Biochemist: The target is an S-protein homolog from Cuscuta sect. Cleistogrammica: MVSNVWHAILILAAIAIPSFAQTPTVTFTNRIVPDTPQPPDVKVSCLAAGGLSSPASFDLLPGRTEWFQPETMDAVYQCSVVWGRFFVAVKGFDGARDGRHAAVSWVLDKRGISVSYDRENWELVKQWHTKYALRMGFFSP

The starting minibinder is: MKREIVKEFLKEVFGLAEEPLKGIDKLTDEQVFGLFYIMVRYREENPEEFTEKAEKLYEELLKEYEEIMAKEEQ

Predicted complex (target, then binder):
């Protein structure tokens, strides 16, 4: 009779110790076609408030994807993406916005940066800005 | 762009601890510009989080950025 109780305890313990829910995978994919002399390389930098992690930085050659997982479900990651003389800045991850999805996918192309949660439906979020116009307002048309 | 001013800004506004701040010394100049672009957006969206010290640091970085960009146009 003791083994039946232990089997039930082990089964309940396995069920009752769920893996802590993983934060979404955040990806950046470089789809810039190299049809100009400007290098098609893209540089991504991301920073989370709260001070515990170094800024994440990675280079994206054309066609490449890089990724990270946010440290917590309620984190906010401020990201910038630089393509030669152009840049955009977005919240690359926002737990309130993104936390219920398995993945947040960003794509970079000649228009700017787009996001998808299912890699089928894409929304252009920002167009590229030129580095020379910062005092006119980062988000001004 | 001067890493020491960038570090002071990130400490003041984002509360980065000393260990993450050391990582900034390993960044290329272009990666440091990436952090500055984050600062630009963050300031526009969260002006209430900027102390007088943060605004001073931001203006120093912006002036340096403008000088660098002016030289590249020549």
């Amino acid at each position: 009779m003791v083994s039946n109780v232990w089997h039930a305890i082990l089964i309940l313990a396995a069920i009752a110790i769920p893996s802590f829910a993983q934060t979404p995978t955040v990806t950046f994919t470089n789809r810039i076609v190299p049809d100009t002399p400007q290098p098609p390389d893209v540089k991504v930098s991301c920073l989370a408030a709260g001070g515990l992690s170094s800024p994440a930085s990675f280079d994206l050659l054309p066609g490449r994807t890089e990724w990270f997982q946010p440290e917590t479900m309620d984190a906010v990651y401020q990201c910038s993406v630089v393509w030669g003389r152009f840049f955009v800045a977005v919240k690359g991850f926002d737990g309130a916005r993104d936390g219920r999805h398995a993945a947040v996918s960003w794509v970079l192309d000649k228009r700017g940066i787009s996001v998808s949660y299912d890699r089928e439906n894409w929304e252009l979020v920002k167009q590229w800005h030129t580095k020379y116009a910062l005092r006119m307002g980062f988000f001004s048309p | 762009m001067k890493r020491e001013i960038v570090k002071e800004f990130l400490k003041e506004v984002f509360g980065l601890a000393e260990e993450p701040l050391k990582g900034i010394d390993k960044l290329t100049d272009e990666q440091v510009f990436g952090l500055f672009y984050i600062m630009v957006r963050y300031r526009e969206e969260n002006p209430e989080e900027f102390t007088e010290k943060a605004e001073k640091l931001y203006e120093e970085l912006l002036k340096e950025y403008e000088e660098i960009m002016a030289k590249e146009e020549q």

Structural biologist: All structures and binding effects here are computed from models, not measured.

Biochemist: What does L27M do?

Structural biologist: It is predicted to strengthen binding greatly and becomes the parent. In this binder loop, leucine grazes the target's Ser57, while methionine grazes its Pro55. That hardly explains the gain, though new packing elsewhere may: binder Phe14 meets target Gln78, and binder Leu16 meets Pro55.

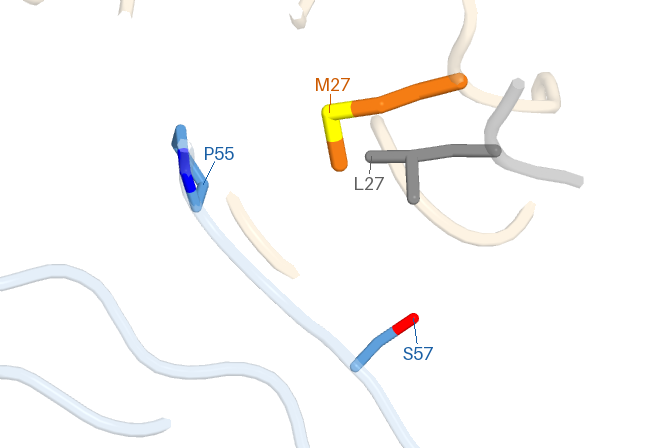
L27M near target Pro55 and Ser57, with the old side chain gray, the new one orange and target residues blue. Here and below, any dashes link polar atoms that lie close in one sampled model; the text follows the consensus of the predictions, so the two can differ.

Biochemist: How about F14M, E19D and Y65M together?

Structural biologist: They are predicted to weaken binding sharply. Binder position 14 keeps target Leu47 and Ala49 but loses Gln78, and position 65 loses its hydrogen bond to the backbone of target Lys131. Position 19 only brushes target Ser54 either way. Losing either aromatic ring could be responsible.

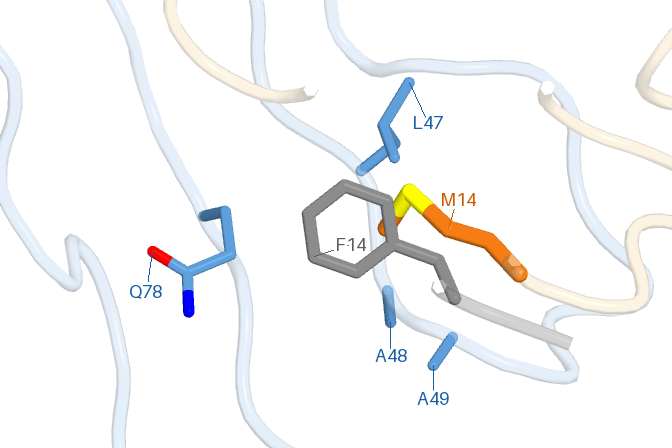
F14M with target Leu47, Ala48, Ala49 and Gln78.

Biochemist: And G23A, in the second helix?

Structural biologist: This substitution is predicted to boost binding, so it is carried forward. Both residues barely reach target Ser54, although binder Val40 regains a contact with target Leu134. Alanine may simply steady the helix.

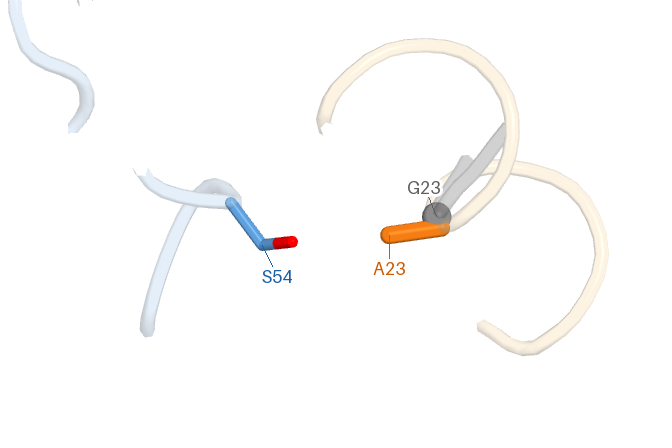
G23A beside target Ser54.

Biochemist: What happens with P20N, I38V and E49K?

Structural biologist: The mutant is predicted to diminish binding, and the pose shifts. Binder Ile38 packs against target Leu47, Gln78, Cys79 and Ser80, whereas the smaller valine keeps only Ser80. Position 20 trades target Leu52 and Ser53 for Pro55, and position 49 makes no lasting contact. The effects can't be separated here.

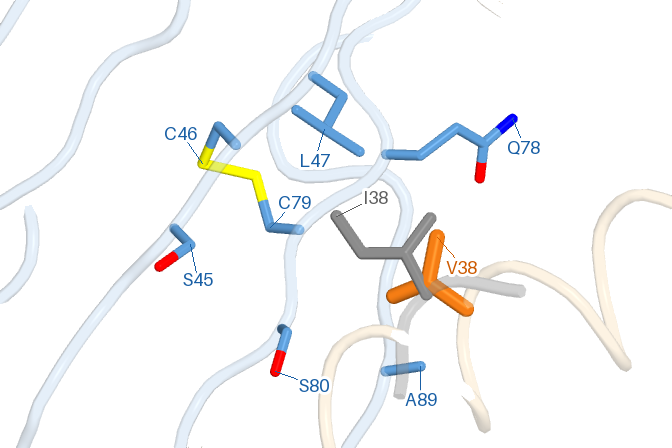
I38V with target Leu47, Gln78, Cys79 and Ser80.

Biochemist: And P20N alone?

Structural biologist: By itself it is predicted to weaken binding greatly. Asparagine hydrogen-bonds to target Ser54 but gives up proline's contact with Leu52. I infer that the rigid, nonpolar ring suits this target loop better.

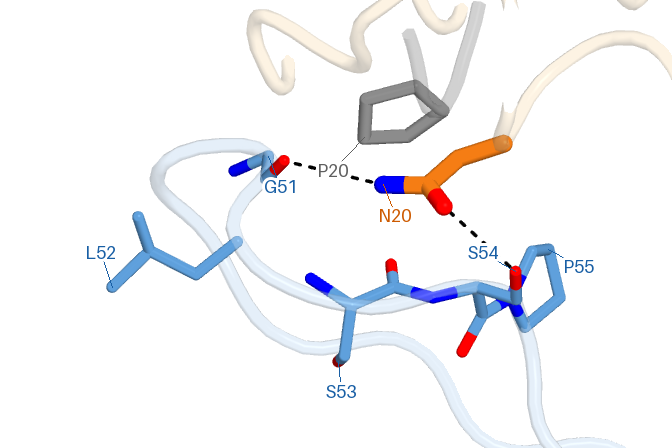
P20N beside target Leu52, Ser53 and Ser54.

Biochemist: What about E45N, in the third helix?

Structural biologist: It is predicted to diminish binding substantially. The binder's glutamate forms a salt bridge with target Lys126, while the shorter, neutral asparagine finds no steady partner. The charge pair probably matters.

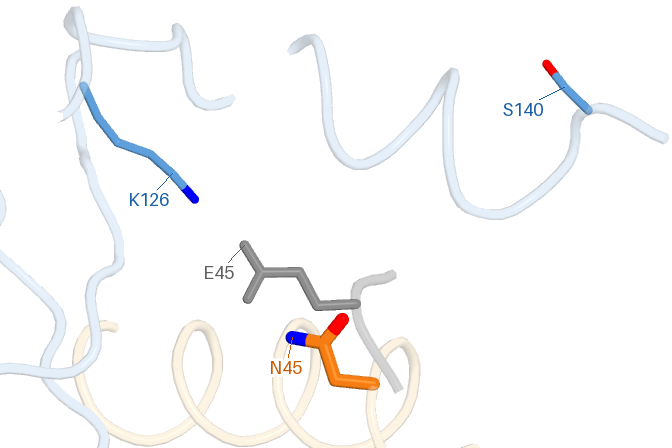
E45N near target Lys126 and Ser140.

Biochemist: Suppose we combine L10R, L16Q and E45Q.

Structural biologist: That is predicted to weaken binding severely. No reliable pose emerges, so the new contacts are unknown. In the parent, Leu10 skims target Leu47, Leu16 rests on target Pro55, and Glu45 pairs with target Lys126. Making both leucines polar while removing that charge may be too much.

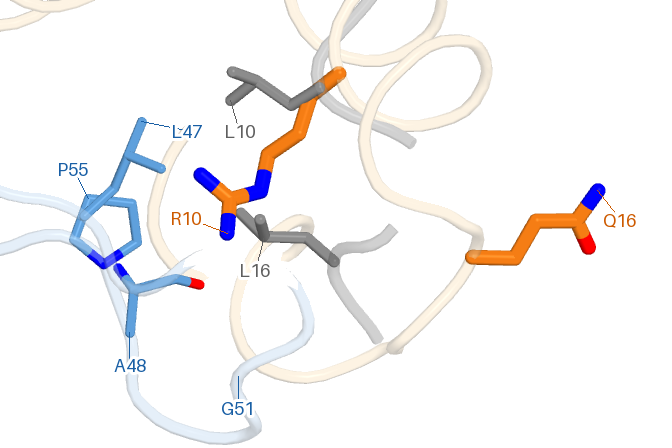
L10R and L16Q, overlaid on the parent's pose, near target Leu47 and Pro55.

Biochemist: How do L35I, R41D and E44G fare?

Structural biologist: Together they are predicted to strengthen binding, giving a new parent. Binder Arg41 sits near the like-charged target Lys126; aspartate forms a salt bridge with it instead, still touching target Ala89. Position 35 moves from target Pro55 to Leu47, and position 44 remains peripheral. Relieving repulsion is a plausible reason, but no mutant isolates it.

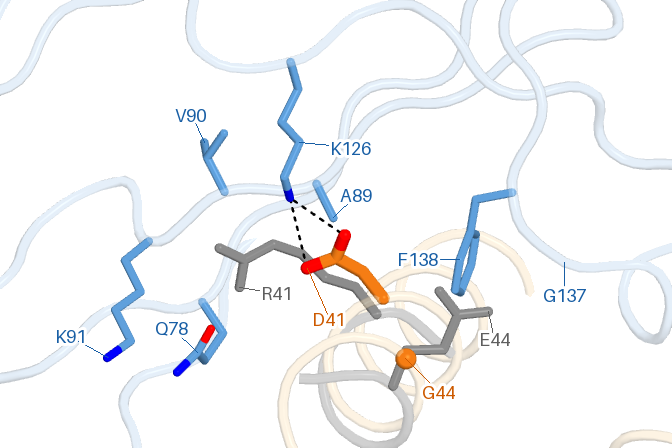
R41D and E44G with target Ala89, Lys126, Gly137 and Phe138.

Biochemist: What does Y42I do?

Structural biologist: This mutant is predicted to diminish binding markedly. Tyrosine and isoleucine both just graze target Gln78, so the contacts don't explain the drop.

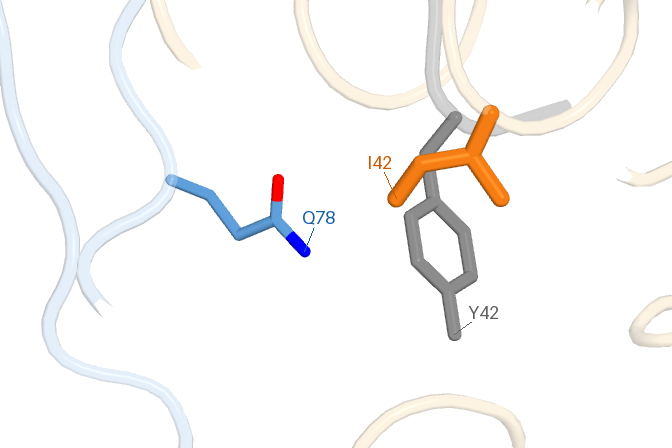
Y42I beside target Gln78.

Biochemist: And L16G, in the first loop?

Structural biologist: It is predicted to weaken binding. Leucine packs on target Pro55, while glycine only skims target Gly50 and Gly51. Binder Phe14 and Pro20 each lose a contact too, so the leucine may help seat its neighbours.

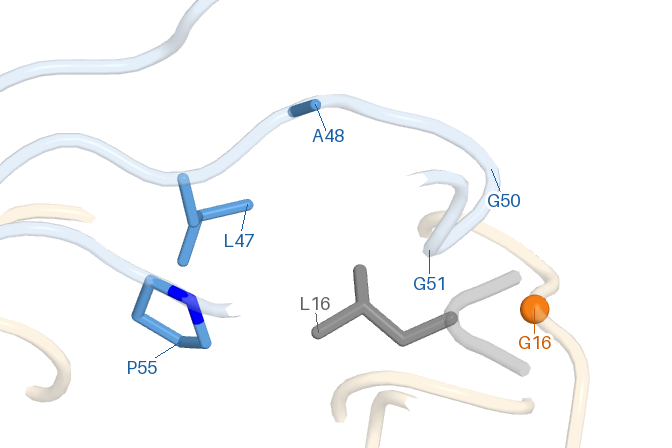
L16G with target Gly50, Gly51 and Pro55.

Biochemist: What comes of E30Q, F36M and D41E?

Structural biologist: The trio is predicted to diminish binding greatly. Binder position 30 still touches target Lys43, position 41 keeps its bridge to target Lys126, and position 36 loses only a faint contact with target Leu134. Elsewhere, binder Tyr37 slides from target Val82 and Lys131 toward Val88 and Ala89, and binder Glu59 loses its bridge to target Arg135. Those rearrangements may be the cost, but no single substitution can be blamed.

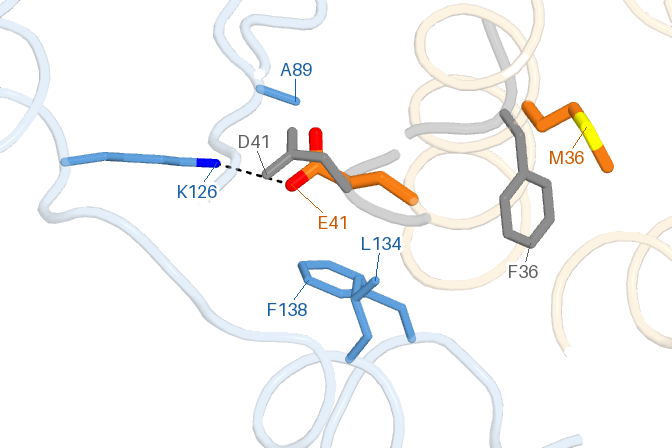
D41E and F36M with target Ala89, Lys126, Leu134 and Phe138.

Biochemist: How about Q31D?

Structural biologist: It is predicted to leave binding about the same, so the parent stays. Glutamine hydrogen-bonds to target Ser57; aspartate just packs there but gains a salt bridge with target Lys43. The exchange seems to break even.

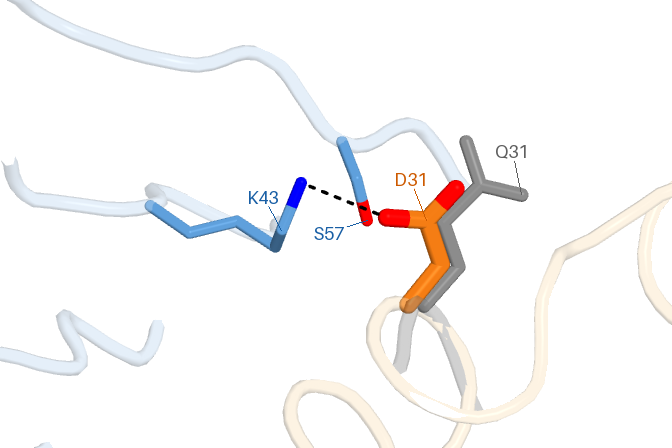
Q31D with target Lys43 and Ser57.

Biochemist: And Y65E, in the fourth helix?

Structural biologist: That substitution is predicted to weaken binding sharply. Tyrosine lies against target Leu134 and hydrogen-bonds to the backbone of target Lys131, while glutamate scarcely reaches either. The earlier methionine also lost that bond, suggesting this site favors both the ring and its hydroxyl.

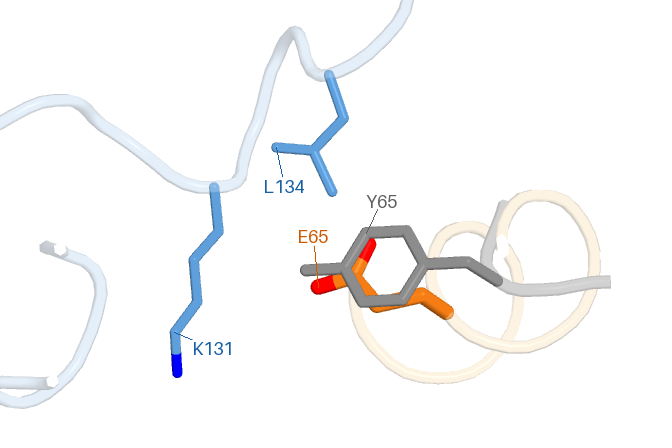
Y65E with target Lys131 and Leu134.

Biochemist: What is the effect of I38Q?

Structural biologist: It is predicted to diminish binding considerably. Glutamine gains a hydrogen bond to the backbone of target Gln78 but loses Leu47, and the pose shifts. Valine also lost Leu47, so this strand surface probably needs a nonpolar side chain of isoleucine's reach.

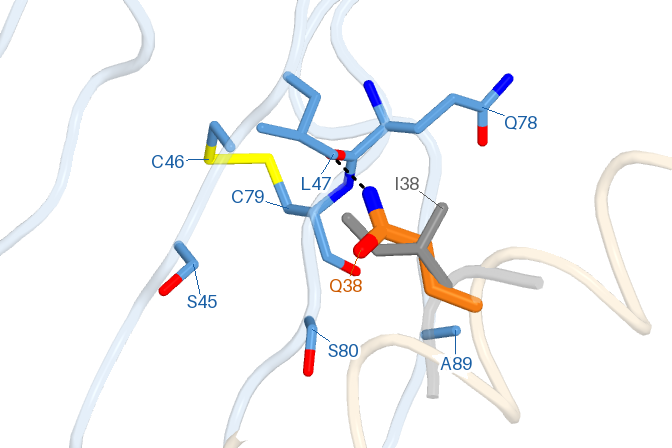
I38Q with target Leu47, Gln78, Cys79 and Ser80.

Biochemist: What if A23G restores the glycine?

Structural biologist: Binding is predicted to stay essentially unchanged, and the parent keeps alanine. Either residue barely meets target Ser54. Alanine's earlier advantage may depend on context, so I wouldn't lean on it.

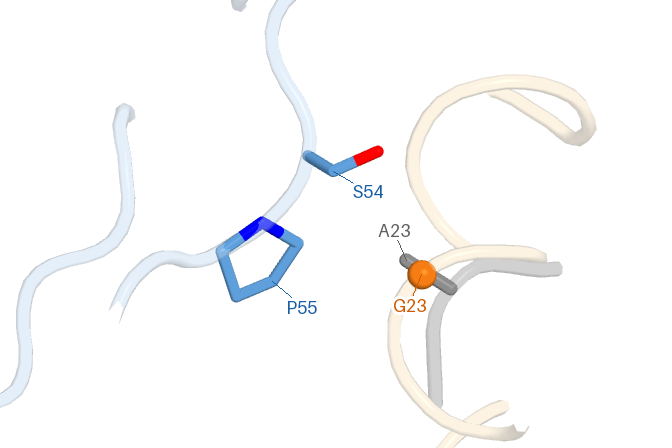
A23G beside target Ser54 and Pro55.

Biochemist: And F14N, in the first helix?

Structural biologist: It is predicted to weaken binding greatly. Phenylalanine packs against target Leu47, Ala49 and Gln78, while its backbone hydrogen-bonds to target Gly50. Asparagine holds none of these, and binder Ile38 loses Leu47 too. The ring appears to anchor a nonpolar cluster.

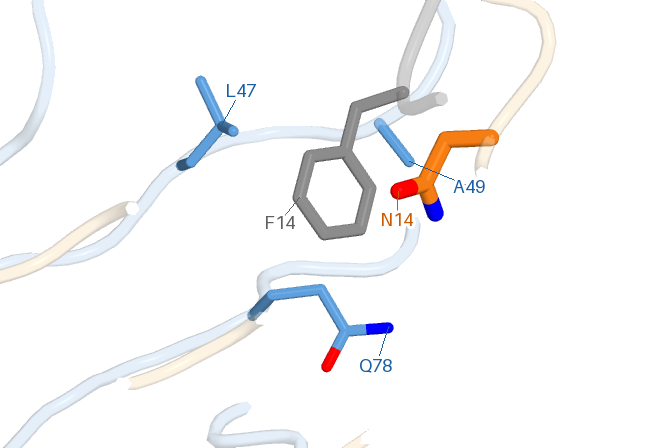
F14N with target Leu47, Ala49 and Gln78.

Biochemist: Which design comes out best overall?

Structural biologist: The one carrying G23A, L27M, L35I, R41D and E44G. It is predicted to bind far more strongly than the start, with a confidently modelled interface: MKREIVKEFLKEVFGLAEEPLKAIDKMTDEQVFGIFYIMVDYRGENPEEFTEKAEKLYEELLKEYEEIMAKEEQ

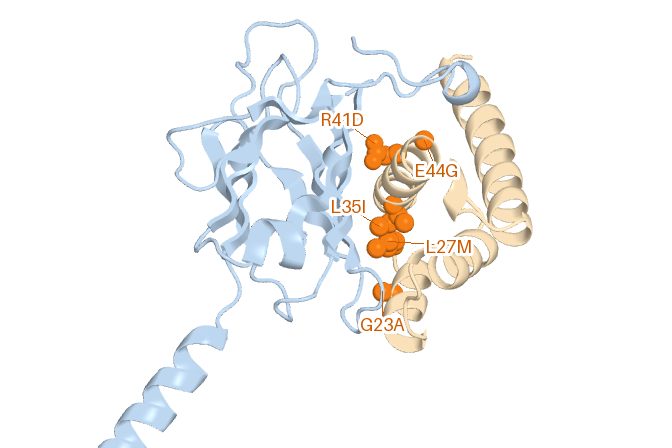
The final complex, with the target pale blue, the binder pale orange and side chains that differ from the start as orange spheres.

Biochemist: So what does this target want from a binder?

Structural biologist: The predictions favor nonpolar packing around target Leu47 and Gln78, supplied by the binder's aromatic Phe14 and branched Ile38, with Ile35 alongside. Against the target loop from Leu52 to Pro55, they favor binder Leu16, Pro20 and Met27.

They also favor negative charge facing target Lys126, most clearly binder Glu45 and probably Asp41, and tyrosine at binder position 65 against target Lys131 and Leu134. Binder Tyr37 covers target Val82 and Phe87, while binder Glu59 and Glu66 pair with target Arg135, though none of those three is varied here.

In these models, the things to avoid are shrinking the nonpolar anchors, making them polar even when that adds a hydrogen bond, neutralizing binder Glu45, and replacing binder Tyr42 with isoleucine, however minor its contact looks.